Interviewer: The target is a Rieske domain-containing protein from a Bacteroidia bacterium.

Target sequence: MRRNVLILSVVIGFVSLGCQEKRESLLPNVDVYITISLTLPQFESLNYPGNVYVYSDRGYLNNGVYVVRMSPNDFAAFDVTCTDHLDKVAATRLEGGMVAKCPECKEEYQLFNYGYNADESKHLQQYRVERLEGGNVIVVRN

Starting binder: MDEKELRKELKKQFRAFMKENPELAEWYKQGKNGRLFALMYFYRHEVLPQGVPRKDRAKYKRAILKLQ

The predicted pose of the binder on its target:
Amino acid sequence: MRRNVLILSVVIGFVSLGCQEKRESLLPNVDVYITISLTLPQFESLNYPGNVYVYSDRGYLNNGVYVVRMSPNDFAAFDVTCTDHLDKVAATRLEGGMVAKCPECKEEYQLFNYGYNADESKHLQQYRVERLEGGNVIVVRN
Amino acid sequence: MDEKELRKELKKQFRAFMKENPELAEWYKQGKNGRLFALMYFYRHEVLPQGVPRKDRAKYKRAILKLQ
Repeated sequence: MRRNVLILSVVIGFVSLGCQEKRESLLPNVDVYITISLTLPQFESLNYPGNVYVYSDRGYLNNGVYVVRMSPNDFAAFDVTCTDHLDKVAATRLEGGMVAKCPECKEEYQLFNYGYNADESKHLQQYRVERLEGGNVIVVRN
Repeated sequence: MDEKELRKELKKQFRAFMKENPELAEWYKQGKNGRLFALMYFYRHEVLPQGVPRKDRAKYKRAILKLQ
């Protein structure tokens, strides 16, 4: 009897997750879980707007994950991989610090605009960023 | 509306928006990068909800990024 209530609670939880805006996975077989302590010197740049931290050896085929502070209270994270060129494992590269450019198609993804290209027809894979209680740690995950 | 006239209209809206969003105004004061992010926050949270067709979004973004 109590297990039936727990099962119903789990089902309700799944429905709630299904009603929330999900980050659609554009990349196959990716598993991202990154913990960042914002007080460590190597992450100091994430305390200011316009800086991008490139977390190496994570994300799709370990191409990397960009981490950016989007506002005083929000962070965003993006796979480095161009979503038009998965077959070539095309890792974008930063130009001017805020634009990720694909070396294959030359498409430019605007990190300051949530990873969208200029006409917003394409975007990089986004990951969820959660700020843990206390505010000094963020978790980046699919 | 041409891009010059659009920029004039958006400048008025941006000034009002920043008065209502003092935390964002502090980011705007942090040089070029803080300005960029504050302008893009204005674009996504104030301008886009007014109904900007995707074909016009590049023009709107260019106008917004030229605001003082």

Designer: All structures and binding outcomes here are predicted by computation, not measured.

Interviewer: In the first round, does F37A/R54K/K61L enhance affinity over the starting binder?

Designer: No, predicted affinity is diminished, and the variant cannot be placed reliably. Alanine probably leaves a gap where binder F37 meets target M70, M98 and F112. Leucine cannot make K61's salt bridge to target E120, while binder R54 only grazes the target. Either loss could matter.

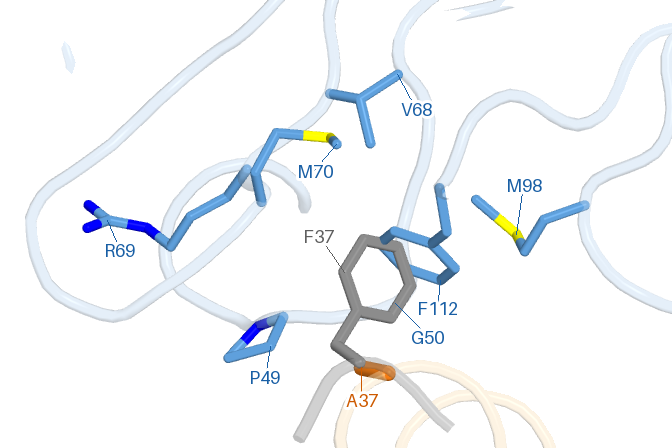
F37A near target M70, M98 and F112, with old side chains gray, new ones orange and target residues blue. In every panel, a dashed line is a polar contact in that particular model; the text follows the consensus of the predictions, so the two can differ.

Interviewer: How would binding shift with N33D/M40L/R57W?

Designer: It would likely weaken sharply, with no dependable pose. The edits put a charge where binder N33 touches target G50, branch the side chain facing target F112, and remove R57's salt bridge to target E120. Their effects cannot be separated.

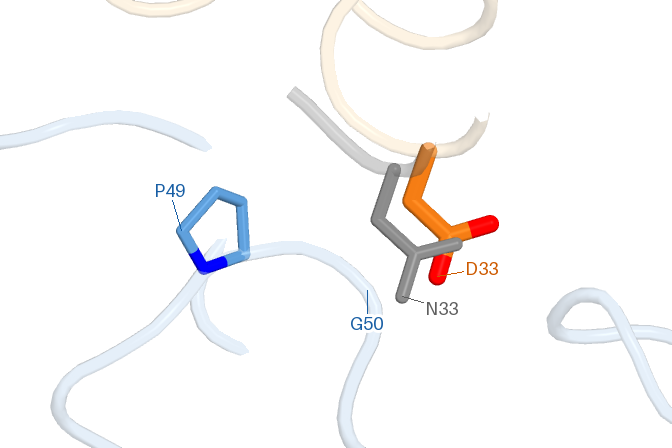
N33D beside target P49 and G50.

Interviewer: Does R54L/R57H hold the target more tightly?

Designer: Seemingly not; its predicted grip stays similar, so the starting binder remains the current lead. Binder position 54 stays marginal, and H57 hydrogen-bonds to target E120 in place of the salt bridge. Arginine appears dispensable there.

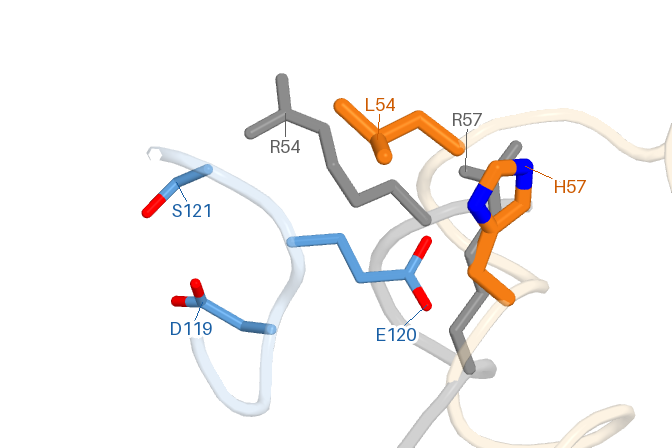
R54L/R57H near target D119, E120 and S121.

Interviewer: Good or bad for binding: M40F/L65R?

Designer: Good, by prediction, and both edits enter the current lead. In helix 3, binder F40 meets target F112 and N113 as methionine does, but a rigid ring may suit that aromatic neighbor better. In helix 4, R65 brushes target Q110 and F112, where leucine has no steady contact. Either could contribute.

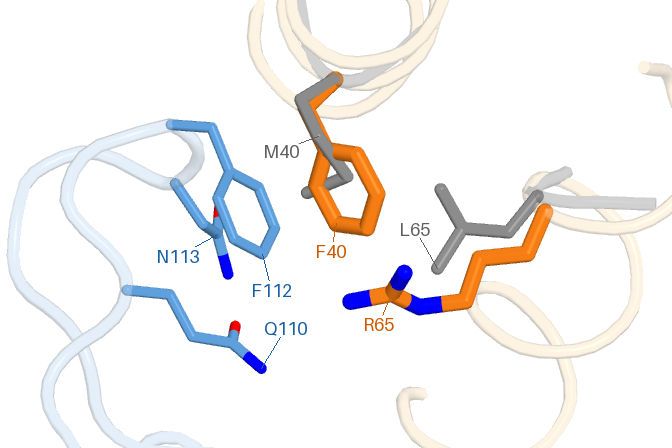
M40F/L65R with target Q110, F112 and N113.

Interviewer: Does W27F/Q30K bring stronger binding than the current lead?

Designer: Yes, stronger binding is predicted, and both carry forward. In helix 2, the smaller F27 keeps tryptophan's contacts with target P49, R69, S71 and P72 but gives up Y48 and M70. Binder position 30 moves from target P49 to Y48, where lysine's long carbon chain can rest. The binder shifts, bringing its Y28 against target S71 and its N33 against M98, while its Y43 leaves E120. The gain may reflect a better overall fit.

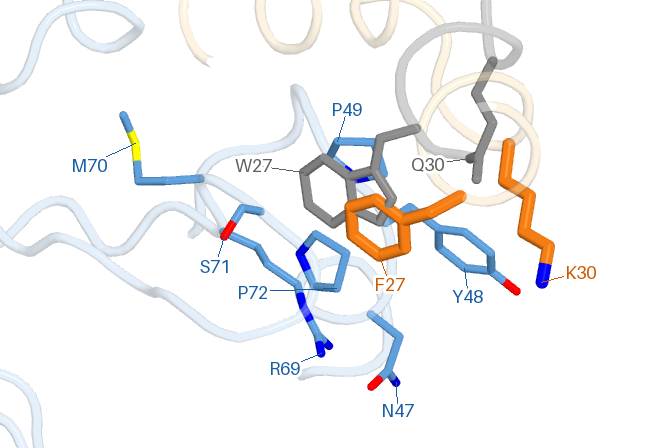
W27F/Q30K with target Y48, P49, R69, S71 and P72.

Interviewer: Does K30M/N33S/G34L enhance affinity?

Designer: No, computed affinity falls steeply, and no trustworthy pose emerges. Binder N33 hydrogen-bonds to the target's G50 backbone, which serine may be too short to reach. Leucine adds bulk where binder G34 skims target P49, and methionine removes the charge beside target Y48.

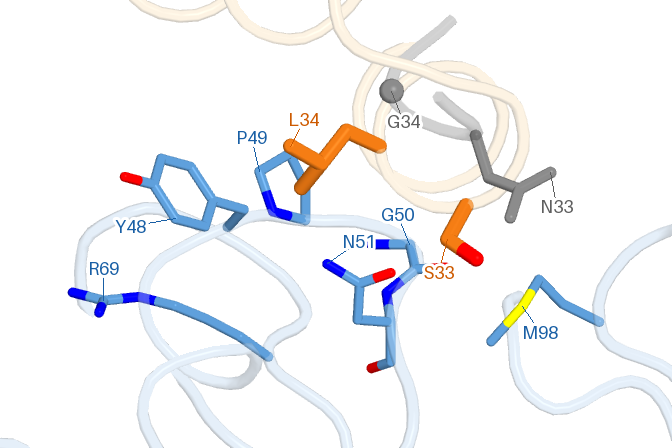
N33S/G34L near target P49, G50 and M98.

Interviewer: How would binding shift with Y28K/R44Q?

Designer: It would likely weaken greatly. Binder Y28 rests on target P49 and S71 and hydrogen-bonds to the M70 backbone, whereas lysine finds no steady partner. Binder Q44 keeps target Y114 and adds a hydrogen bond to N113, and the pose shifts. Losing the ring at 28 is the likelier cause.

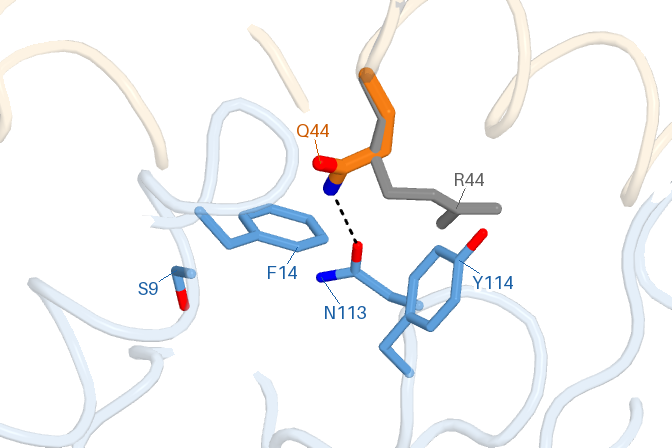
R44Q beside target N113 and Y114.

Interviewer: Does L24I/F27Y hold on more tightly?

Designer: Seemingly not; its modelled grip loosens drastically, and its position is uncertain. Binder L24 and F27 both lean on target P72. Isoleucine branches nearer the backbone and tyrosine adds a hydroxyl, so either might disturb a close fit.

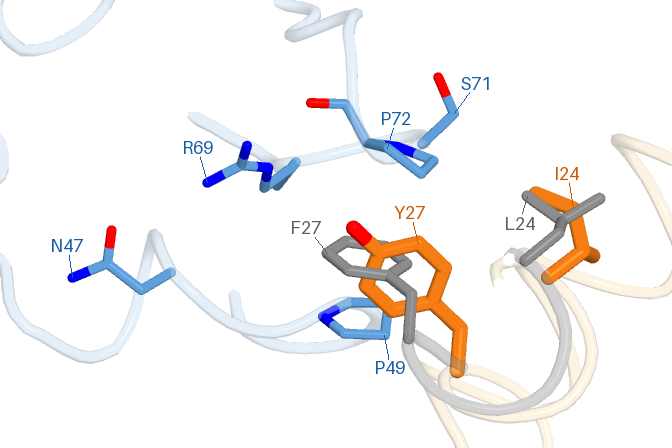
L24I/F27Y near target P49, R69, S71 and P72.

Interviewer: Good or bad for binding: Y28F/F37V/K59R?

Designer: Good, in the prediction, and all three join the current lead. Binder F28 still rests on target P49 and S71, so tyrosine's hydrogen bond seems unnecessary. Binder V37 keeps target M70 and M98, gains P49, and gives up G50, V68 and F112. A compact hydrophobic group evidently suffices there. Binder position 59 stays out of steady contact, while K61 gains a hydrogen bond to target N113. No single edit can claim the credit.

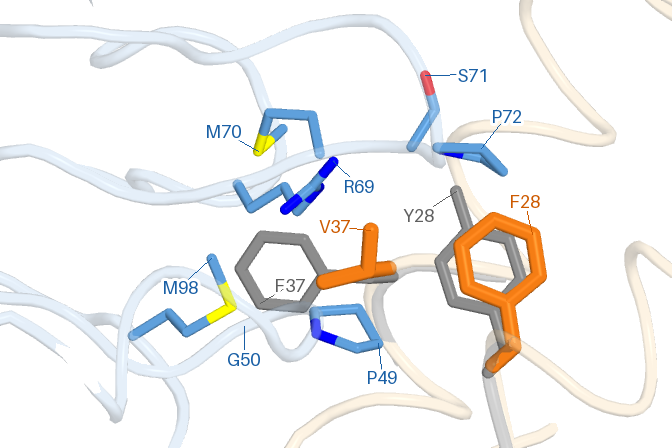
Y28F/F37V with target P49, M70, S71 and M98.

Interviewer: Does K30L/L48A bring stronger binding?

Designer: No, predicted binding weakens a great deal. Binder L30 touches target P49 as well as Y48, binder position 48 has no steady contact either way, and the pose shifts. The contacts don't explain the loss, though alanine might weaken the binder's own core.

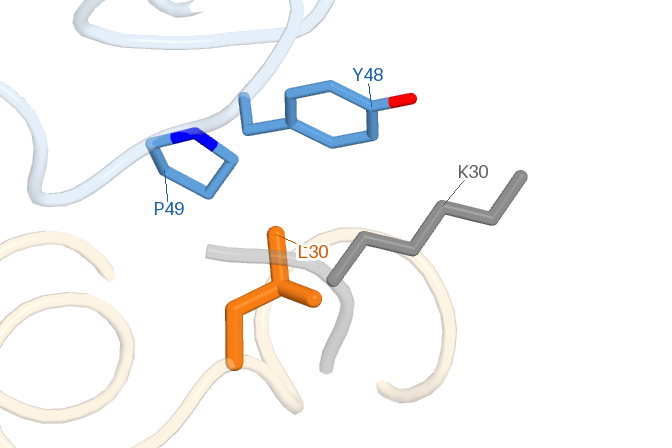
K30L beside target Y48 and P49.

Interviewer: Does L24Y/R57E enhance affinity?

Designer: No, expected affinity is diminished. Binder Y24 adds target S71 and a hydrogen bond to N73, but E57 puts a negative charge near target E120, where repulsion is plausible. As the pose shifts, binder R44 gains a salt bridge to E120, while F28 loses target P49 and K61 loses target N113.

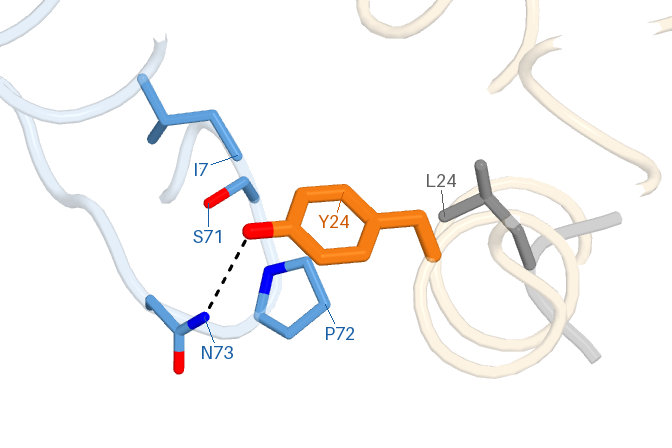
L24Y with target S71, P72 and N73.

Interviewer: How would binding shift with F28I/G34L/R54W?

Designer: It would likely weaken severely, with no credible pose. Isoleucine removes the flat ring lying on target P49 and S71, while binder R54 has no steady contact to lose. G34L again accompanies a large drop, suggesting little room near P49, although it never appears alone.

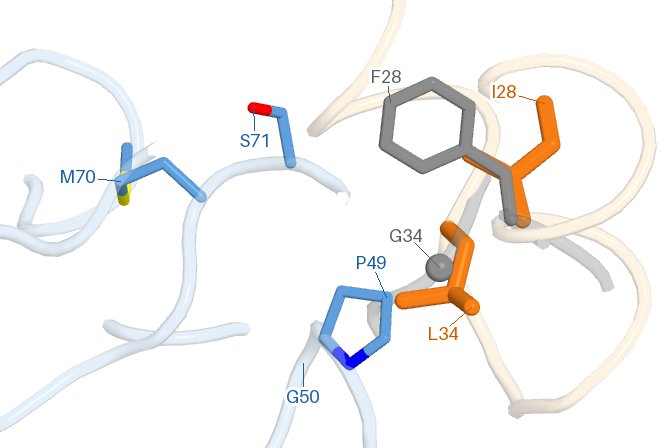
F28I/G34L near target P49, G50 and S71.

Interviewer: Does N33R/R44K hold on more tightly?

Designer: Seemingly not; the predicted grip is far looser, and the placement is unreliable. Arginine may be too large for binder N33's spot against target G50 and M98. Lysine keeps the charge at binder position 44 but lacks arginine's flat end, which could matter against target Y114.

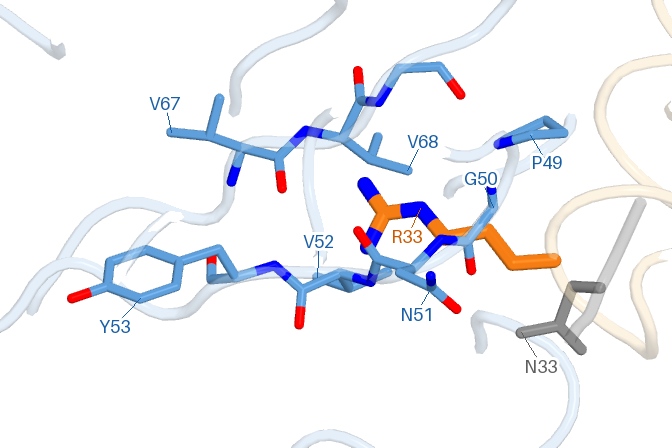
N33R near target P49, G50 and R69.

Interviewer: Good or bad for binding: L36Y/F40I/R44E?

Designer: Very bad, according to the prediction. Binder Y36 gains a hydrogen bond to target Q110 but loses G97. Binder I40 merely grazes target F112 and leaves N113, while E44 still touches target Y114 with the opposite charge. The pose shifts, and binder R65 also leaves F112. Poorer coverage of that ring may be responsible.

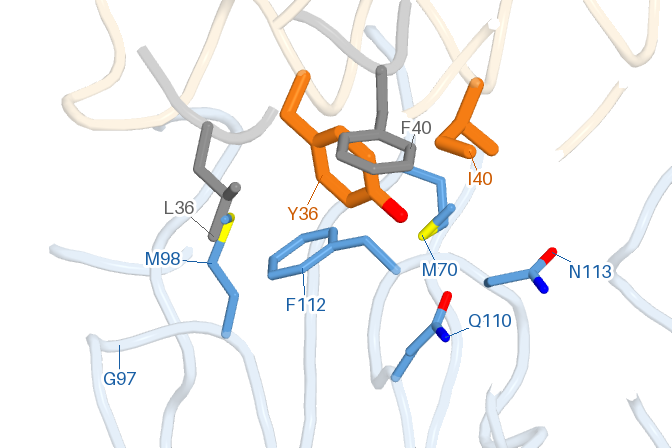
L36Y/F40I with target M98, Q110, F112 and N113.

Interviewer: Does F27K/K61L bring stronger binding?

Designer: No, computed binding weakens. Binder K27 keeps only target P72, giving up P49, R69 and S71. Binder L61 touches target E120 but cannot form lysine's salt bridge, or its hydrogen bond to N113. The pose shifts, and both losses plausibly contribute.

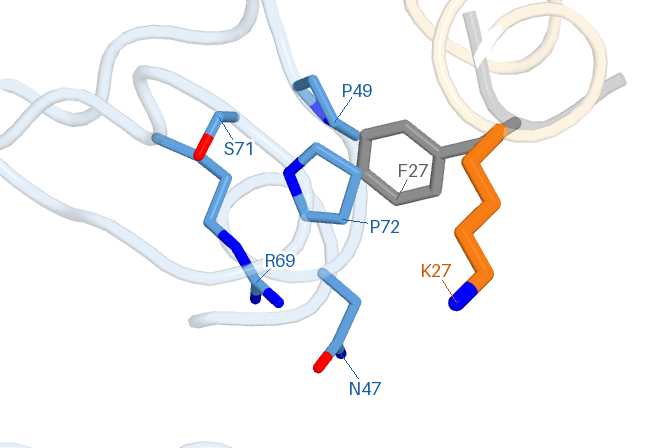
F27K near target P49, R69, S71 and P72.

Interviewer: Does F27N/G31I/R54Y enhance affinity?

Designer: No, predicted affinity drops heavily, and the pose is unresolved. Small, polar asparagine probably cannot cover the patch under binder F27. Isoleucine may strain the binder's loop at G31, which skims target Y48 and P49. Binder R54 again has no steady contact to lose.

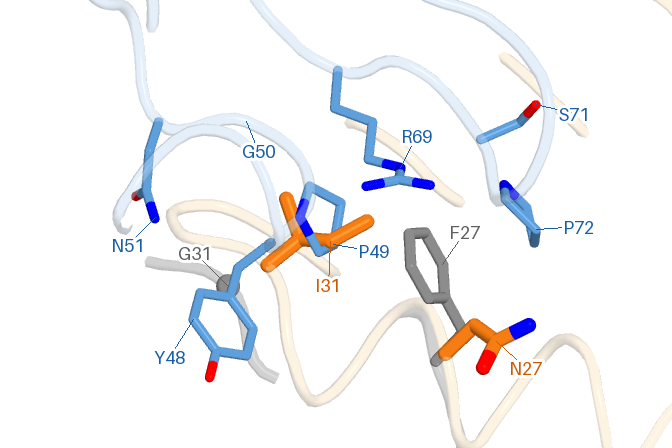
F27N/G31I near target Y48, P49, S71 and P72.

Interviewer: Which design is best overall?

Designer: The one carrying W27F/Y28F/Q30K/F37V/M40F/K59R/L65R. It is predicted to bind far better than the start, with a confidently modelled interface.

Final binder: MDEKELRKELKKQFRAFMKENPELAEFFKKGKNGRLVALFYFYRHEVLPQGVPRKDRARYKRAIRKLQ

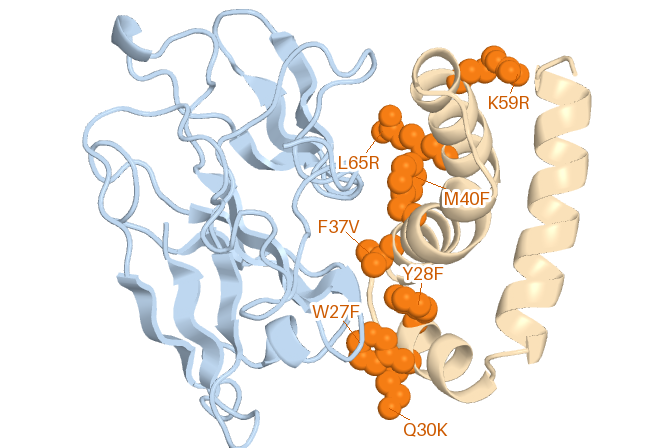
The final complex, with the target pale blue, the binder pale orange and side chains that differ from the start as orange spheres.

Interviewer: What does this target want from a binder?

Designer: The predictions favor hydrophobic coverage of two neighboring patches. On target P49, S71 and P72, they favor phenylalanines at binder positions 27 and 28, with L24 and Y41 alongside and K30 against target Y48. On target M70, M98 and F112, they favor binder L36, a compact V37 and an aromatic F40.

Polar residues complete the interface: binder N33 bonds to the target's G50 backbone, K61 pairs with target N113 and E120, and R44 and R65 lie against target Y114 and F112, respectively.

The predictions argue against losing the binder's rings at 27, 28 or 40, adding bulk at its G31 or G34, replacing its N33, R44 or K61, or putting negative charge near target E120. Since every round combines edits, each preference remains an inference.